User: A glutamine near the end of a mostly hydrophobic target helix offers hydrogen bonds in the middle of this site. The target is a calcineurin-like phosphoesterase domain-containing protein from Shouchella.

Target sequence: MTRSLMEMWKFWIKTAVAFAGGALAMHMVRQAQENNVRFHTFSSAKIPTKVDPIELLFISDIHRRRIADEILDMARERCDAVLIGGDLTERAAPKARTEENLQKLVELAPVYFVRGNNDDEVDQQWLAASLHKYGVSYLDNKRTTITIKETPVTIIGLSDRDYSEEELDKLFADKQDTYTIVLCHYPNVSHSLHGRDVDVMLCGHTHGGQIRVFGFGLEKKGGLVQEGGFLKLVSNGYGTTSVPLRLGAAPEVHAITIKPSTAKVEE

Starting minibinder, 81 residues: MSIKEALEELISYFGKKDPEIVKIIKKAKNSSFSDFFELLFKLMRKVVDDDINDEKVQDALYQLFFYFFFAYVFNDDFLDN

Folding the sequences together gives this model.
């Protein structure tokens, strides 16, 4: 007998492993192609009861990915502003891809942008020129207050990984008591915002670990938590970094509705 | 779908759209496992980044993944034969 039972068993194990590997890899590609929209409703006493709720699109970590028409169609008639949470682009991204994505987003609503770590690695003159060309508001350590549906909303864009109290004192100096959104690529900056007048912080960067095995990944999965007196939303992001694969951390964008809160009745 | 048919479908889809990837596909047709891995990585990158949902491209990618894992696990030179 020229073939052992062990050699026959090895053949079938190798075959099963090869099939499982191919199927898993294809599943991970398909997951990376998903167009998930996460819906959030935030309530605040800072929103007048007589006006329609504020509708925002938050998207982070686009990198090289084309924004699908499905997402644009969902947002087209409901969007008051678009917030880009960094990593709009990356070094290997075709410039035309980034410009196509910007054009699509500005057709929805006014667009506000903070840079992420991958945006820092591209041609800064090109990036600045593209943001200007499409009328995107670049919030590079800046505060702006806009009016949405007769409601003042403050957006503070934070571009860095670390902030001193002095830097934050300047950004929050003389701030009106408006609904306040912090847009920052880096979730850990939230620790510096404790005790500041912030209603919600919108973040990216982690990709939810991008590839998770049995619920474990190199980074925490994204989500919404209460922290330091404000809500913090960490997106899994829309694109991918390093490899074009996702497992257990599906790509996403966020449709955010901000509406008046119901005052509690005392007594 | 065979590996040869998968590569031909990819050449047909990318044609003049992306001459660079067509060059990589043709290189992988005639050479080493490392050239095939380069194709596979660049192809999955384009499928995800460009949101390519064409059924024949998806099937071709699926066949390339299976060929890759079979070649790796069985230590075969999958493009020399």

How do they meet?

Advisor: All structures and effects on binding here come from computation, not experiment. That glutamine, target Gln33, hydrogen-bonds to the binder around the turn between its third and fourth helices. The fourth lies along the target helix, while the third meets the target loops bearing Arg64 and Pro244. Each round is compared with the reference, the best design so far.

User: What happens with serine in place of binder Val47, tryptophan in place of Leu61 and arginine in place of Val73?

Advisor: The modelled interface deteriorates sharply, and no reliable bound arrangement emerges. Leu61 normally rests against target Met26 and Val29, where tryptophan may be too bulky, and arginine could repel target Lys14. No single replacement can be blamed.

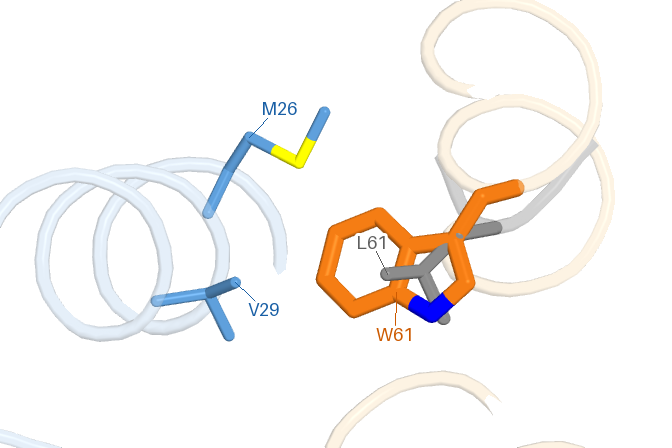
Tryptophan in place of Leu61, with the old side chain gray, the new one orange, and target Met26 and Val29 blue. In every panel, a dashed line is a polar contact in that particular model; the text goes by what most predictions agree on, which may be fewer bonds.

User: And leucine in place of Ile52, isoleucine in place of Leu61 and tyrosine in place of Phe74?

Advisor: These are predicted to impair binding severely. In the reference, Ile52's backbone bonds to target Gln33, and Phe74 meets target Phe11, Lys14 and Thr15. The variant cannot be placed with confidence, so contacts do not explain why such conservative replacements cost so much.

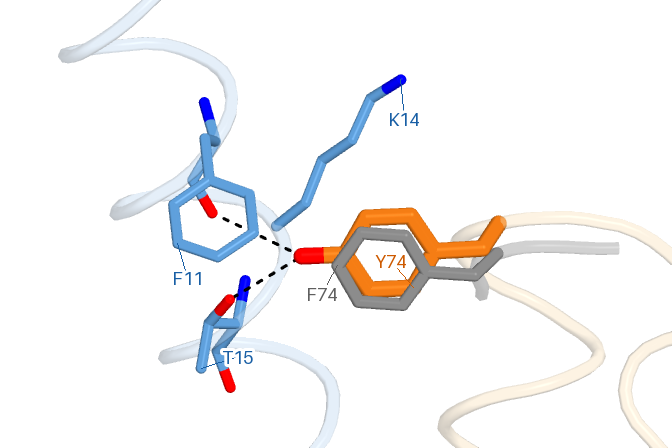
Tyrosine in place of Phe74, beside target Phe11, Lys14 and Thr15.

User: What about leucine in place of Met44, aspartate in place of Val48 and glutamate in place of Asp50?

Advisor: The set is expected to hurt greatly, leaving the binder's position uncertain. Val48 nestles among target Val29, Ala32, Gln33 and Pro244, where burying a charge is probably costly. Glutamate might also disturb Asp50's salt bridge to target Arg97.

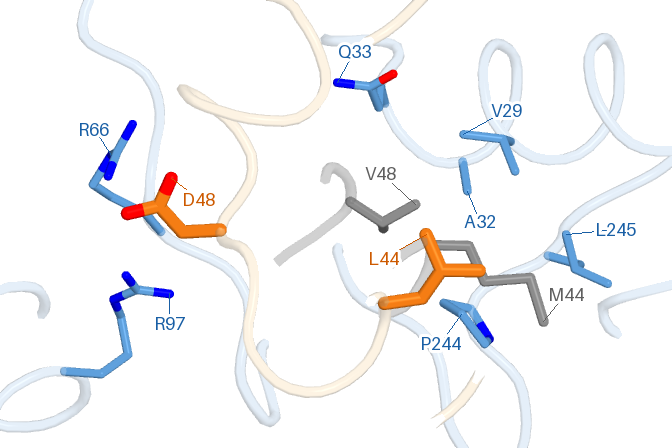
Aspartate in place of Val48 and leucine in place of Met44, overlaid on the reference pose near target Val29, Gln33 and Pro244.

User: How about tyrosine in place of Phe66 and leucine in place of Val73?

Advisor: The modelled interface improves, and this becomes the reference. Tyr66 keeps target Phe19 and adds Ala18. Where valine touches target Lys14 and Ala18, Leu73 reaches Val17 and Ala18, its backbone bonding to Lys14. Binder Tyr62 also gains packing and a hydrogen bond with target Phe19, and binder Phe70 reaches target Phe11. Together the replacements seem to seat the fourth helix more snugly.

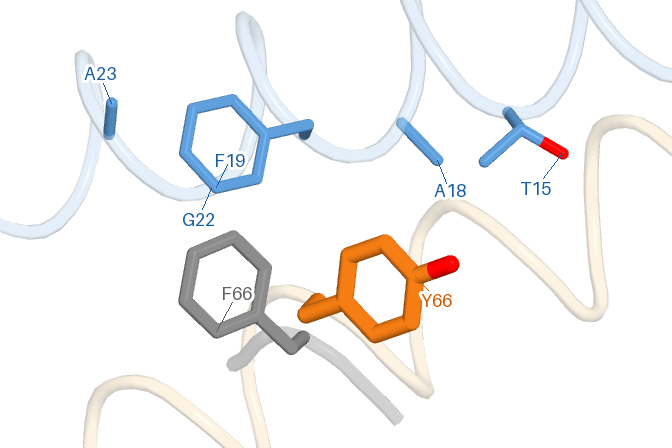
Tyrosine in place of Phe66, near target Ala18 and Phe19.

User: What follows from leucine in place of Met44, asparagine in place of Arg45 and methionine in place of Val48?

Advisor: They are predicted to impair binding heavily, with no dependable complex. Asparagine is probably too short for Arg45's hydrogen bonds to target Thr240 and the Ser242 backbone, and methionine may overfill Val48's niche.

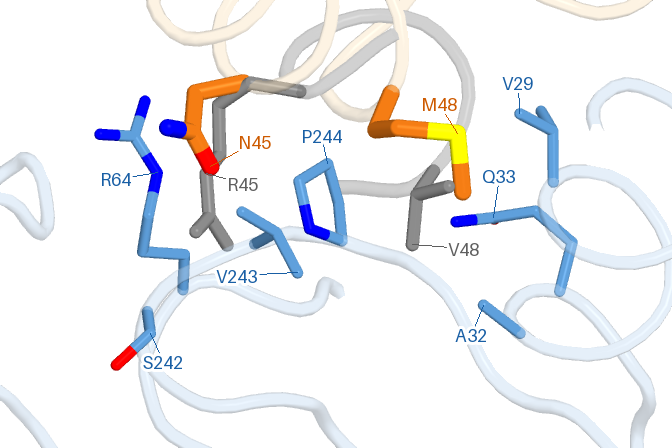
Methionine in place of Val48 and asparagine in place of Arg45, near target Val29, Arg64, Ser242 and Pro244.

User: And alanine in place of Leu61, histidine in place of Leu73 and tyrosine in place of Phe74?

Advisor: This round is expected to hurt. Ala61 keeps target Met26 but loses Val29, His73 holds none of leucine's contacts steadily, and Tyr74 keeps target Lys14 but loses Phe11. Binder Gln58 also slips off target Met26. Thinner hydrophobic packing is the likely cause.

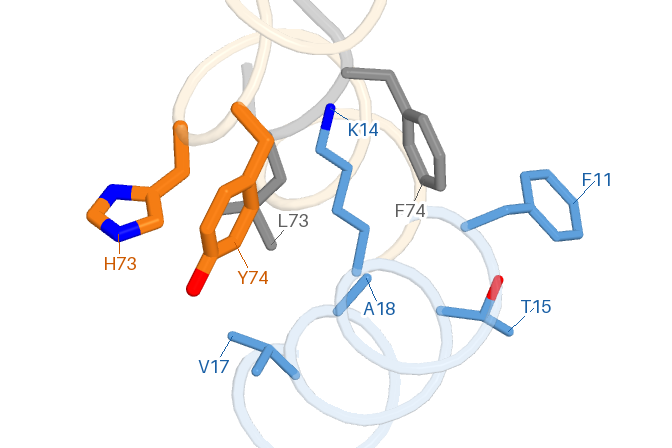
Histidine in place of Leu73 and tyrosine in place of Phe74, near target Phe11, Lys14, Val17 and Ala18.

User: What of threonine in place of Val48, asparagine in place of Asp50 and tyrosine in place of Phe65?

Advisor: The modelled interface deteriorates badly, and the binder finds no convincing placement. Hydroxyls enter largely nonpolar surroundings, both in Val48's niche and where Phe65 lies on target Ala25, Met26 and Val29. Asparagine also lacks the charge that pairs with target Arg97. Any of these could contribute.

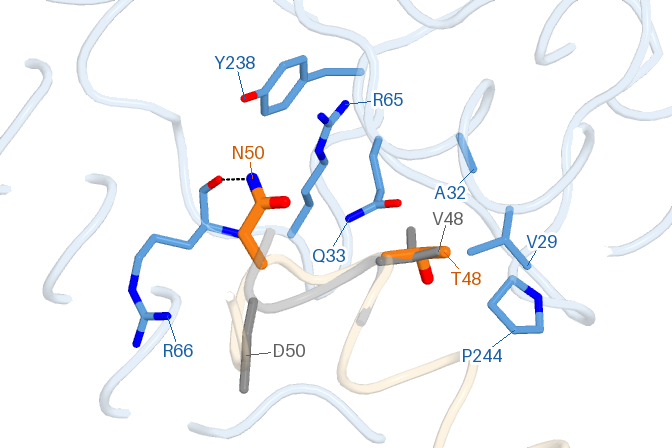
Threonine in place of Val48 and asparagine in place of Asp50, near target Val29, Gln33, Arg66 and Pro244.

User: How does arginine in place of Asn53 fare, with tyrosine in place of Phe68?

Advisor: Predicted binding is about the same, so the reference stays. Asn53, in the binder's loop, hydrogen-bonds to target Gln33. Arginine lies against that residue and bonds to its backbone, but nears target Arg65, whose like charge may cancel any gain. Neither ring at binder position 68 steadily touches the target.

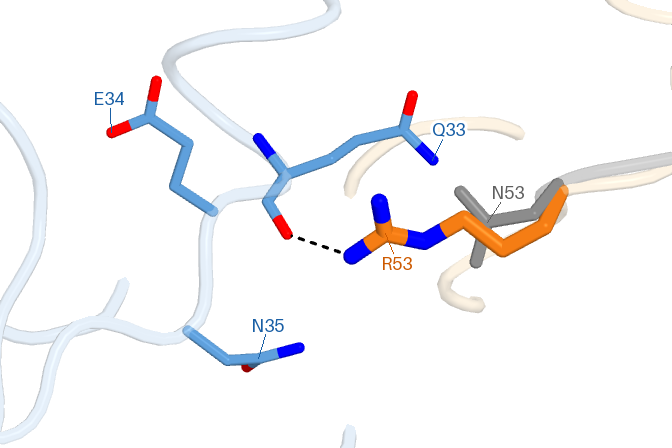
Arginine in place of Asn53, beside target Gln33, Glu34 and Asn35.

User: And alanine in place of Ile25, again with arginine in place of Asn53?

Advisor: Little change is expected. Position 25, in the binder's second helix, has no lasting target contact either way, and Arg53 behaves as before. Binder Tyr62 loses its hold on target Phe19 and Ala23 without evident cost.

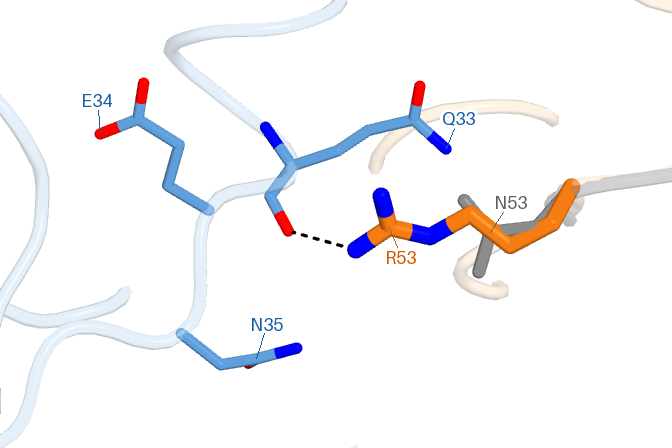
Arginine in place of Asn53, with target Gln33, Glu34 and Asn35.

User: What about leucine in place of Asp50, valine in place of Tyr62 and glutamine in place of Phe74?

Advisor: This combination is predicted to impair binding greatly. Leu50 retains the backbone bond to target Arg66 but forfeits the Arg97 salt bridge. Tyr62 spans target Phe19, Gly22, Ala23 and Met26, whereas valine reaches only Met26, and Gln74 merely grazes target Phe11 and Lys14. Binder Gln58, Leu61 and Tyr66 lose contacts too, suggesting widespread loosening.

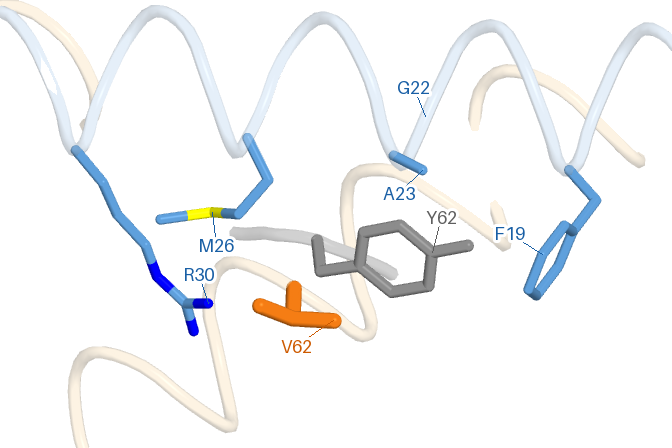
Valine in place of Tyr62, near target Phe19, Gly22, Ala23 and Met26.

User: And lysine in place of Arg45, methionine in place of Phe65 and alanine in place of Phe69?

Advisor: The modelled interface deteriorates. Lys45 stays against target Arg64 and Pro244 but lacks arginine's bonds to Thr240 and Ser242. Met65 preserves the ring's contacts, while Ala69 keeps target Ala18 and uncovers Gly21 and Gly22. Glycines leave a flat patch that probably needs a large partner.

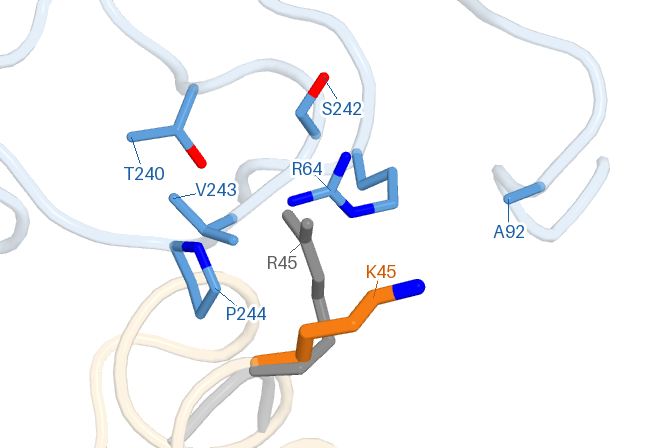
Lysine in place of Arg45, near target Arg64, Thr240, Ser242 and Pro244.

User: What comes of methionine in place of Phe41, alanine in place of Met44 and arginine in place of Phe70?

Advisor: These are expected to help, and all enter the reference. Met41 adds target Leu245 to the existing Val243 contact, and binder Asp49 gains target Arg65. Yet Ala44 gives up packing against target Pro244 and Leu245, only brushing Val29 and Pro244, while Arg70 loses target Phe11 and scarcely meets Ala18. Flexible Met41 may fill in for Met44, but the contacts explain the gain only partly.

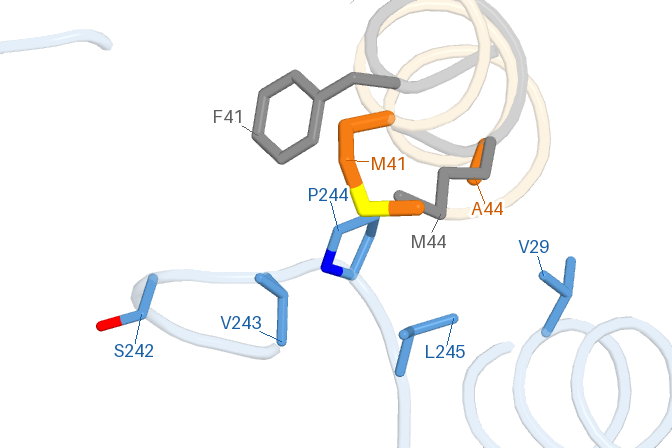
Methionine in place of Phe41 and alanine in place of Met44, near target Val243, Pro244 and Leu245.

User: How about aspartate in place of Asn30 and histidine in place of Gln58?

Advisor: The modelled interface holds about level. His58, in the fourth helix, keeps glutamine's contact with target Met26 and hydrogen bonds to Arg30 and Gln33, adding packing against Arg30. The binder's own position 30, in a loop, makes no stable contact.

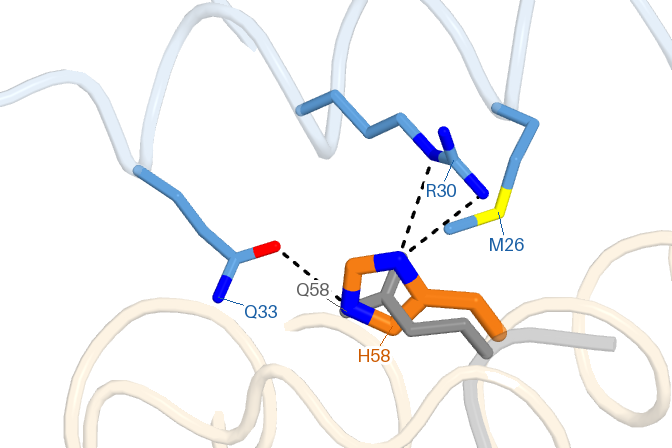
Histidine in place of Gln58, beside target Met26, Arg30 and Gln33.

User: And valine in place of Ile3, with histidine in place of Gln58?

Advisor: No appreciable change is predicted. Neither residue at position 3, in the binder's first helix, engages the target, and His58 repeats its contacts. Histidine seems an adequate substitute, perhaps because it too can donate and accept hydrogen bonds.

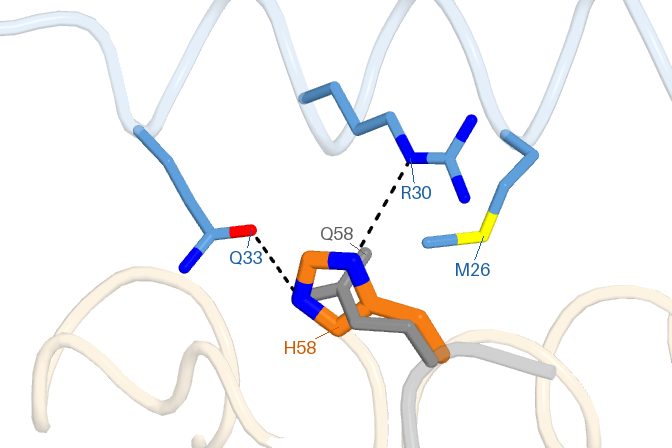
Histidine in place of Gln58, with target Met26, Arg30 and Gln33.

User: What if arginine in place of Asn53 accompanies histidine in place of Gln58?

Advisor: Expected binding remains much the same, and neither is kept. Arg53 again meets target Gln33 close to Arg65. His58 preserves the bonds to target Arg30 and Gln33, without the extra packing.

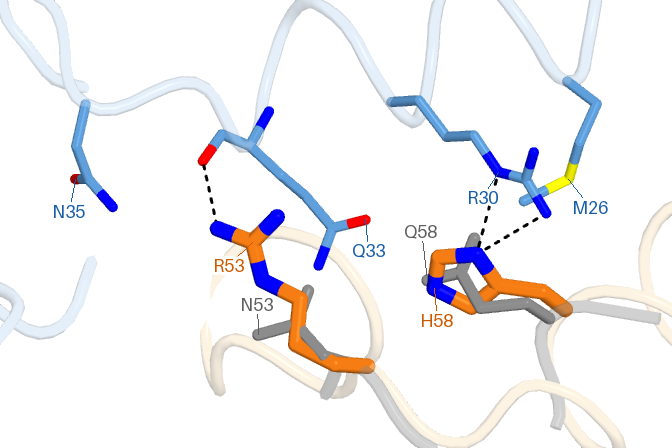
Histidine in place of Gln58 and arginine in place of Asn53, near target Met26, Arg30, Gln33 and Asn35.

User: Which design is best overall?

Advisor: The one carrying Met41, Ala44, Tyr66, Arg70 and Leu73. Together these are predicted to improve binding greatly over the start, with a confidently modelled interface.

Final sequence: MSIKEALEELISYFGKKDPEIVKIIKKAKNSSFSDFFELLMKLARKVVDDDINDEKVQDALYQLFYYFFRAYLFNDDFLDN

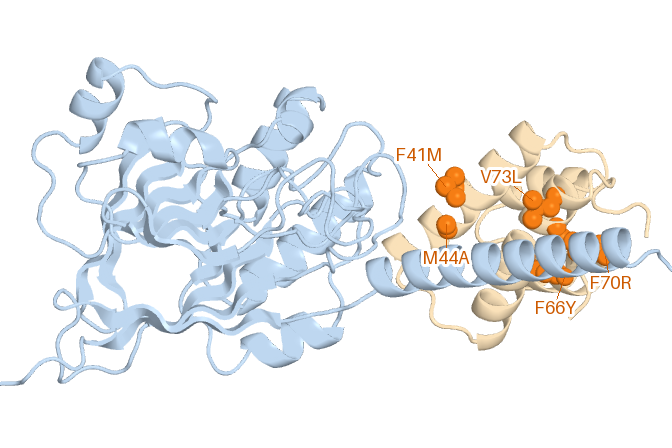
The final complex, with the target pale blue, the binder pale orange and side chains differing from the start as orange spheres.

User: What does this target want from a binder?

Advisor: The predictions favor a hydrophobic, aromatic stripe of Leu61, Tyr62, Phe65, Tyr66, Phe69, Leu73 and Phe74 along the target helix. They also favor compact, nonpolar Val48 between target Val29 and Pro244, and Met41 with Ala44 beside the target's hydrophobic loop. Polar anchors come from binder Arg45, bonding to target Thr240 and Ser242, and binder Asp49 and Asp50, pairing with target Arg64 and Arg97. Target Gln33 bonds to the binder's backbone at 47 and 52 and to positions 53 and 58, which tolerate arginine and histidine respectively.

Because the replacements come in groups, individual preferences are inferences. The predictions argue against charge, polarity or extra bulk at binder position 48, replacing Arg45, Asp50, Leu61 or Phe74, shrinking Tyr62 or Phe69, and polar side chains at 73.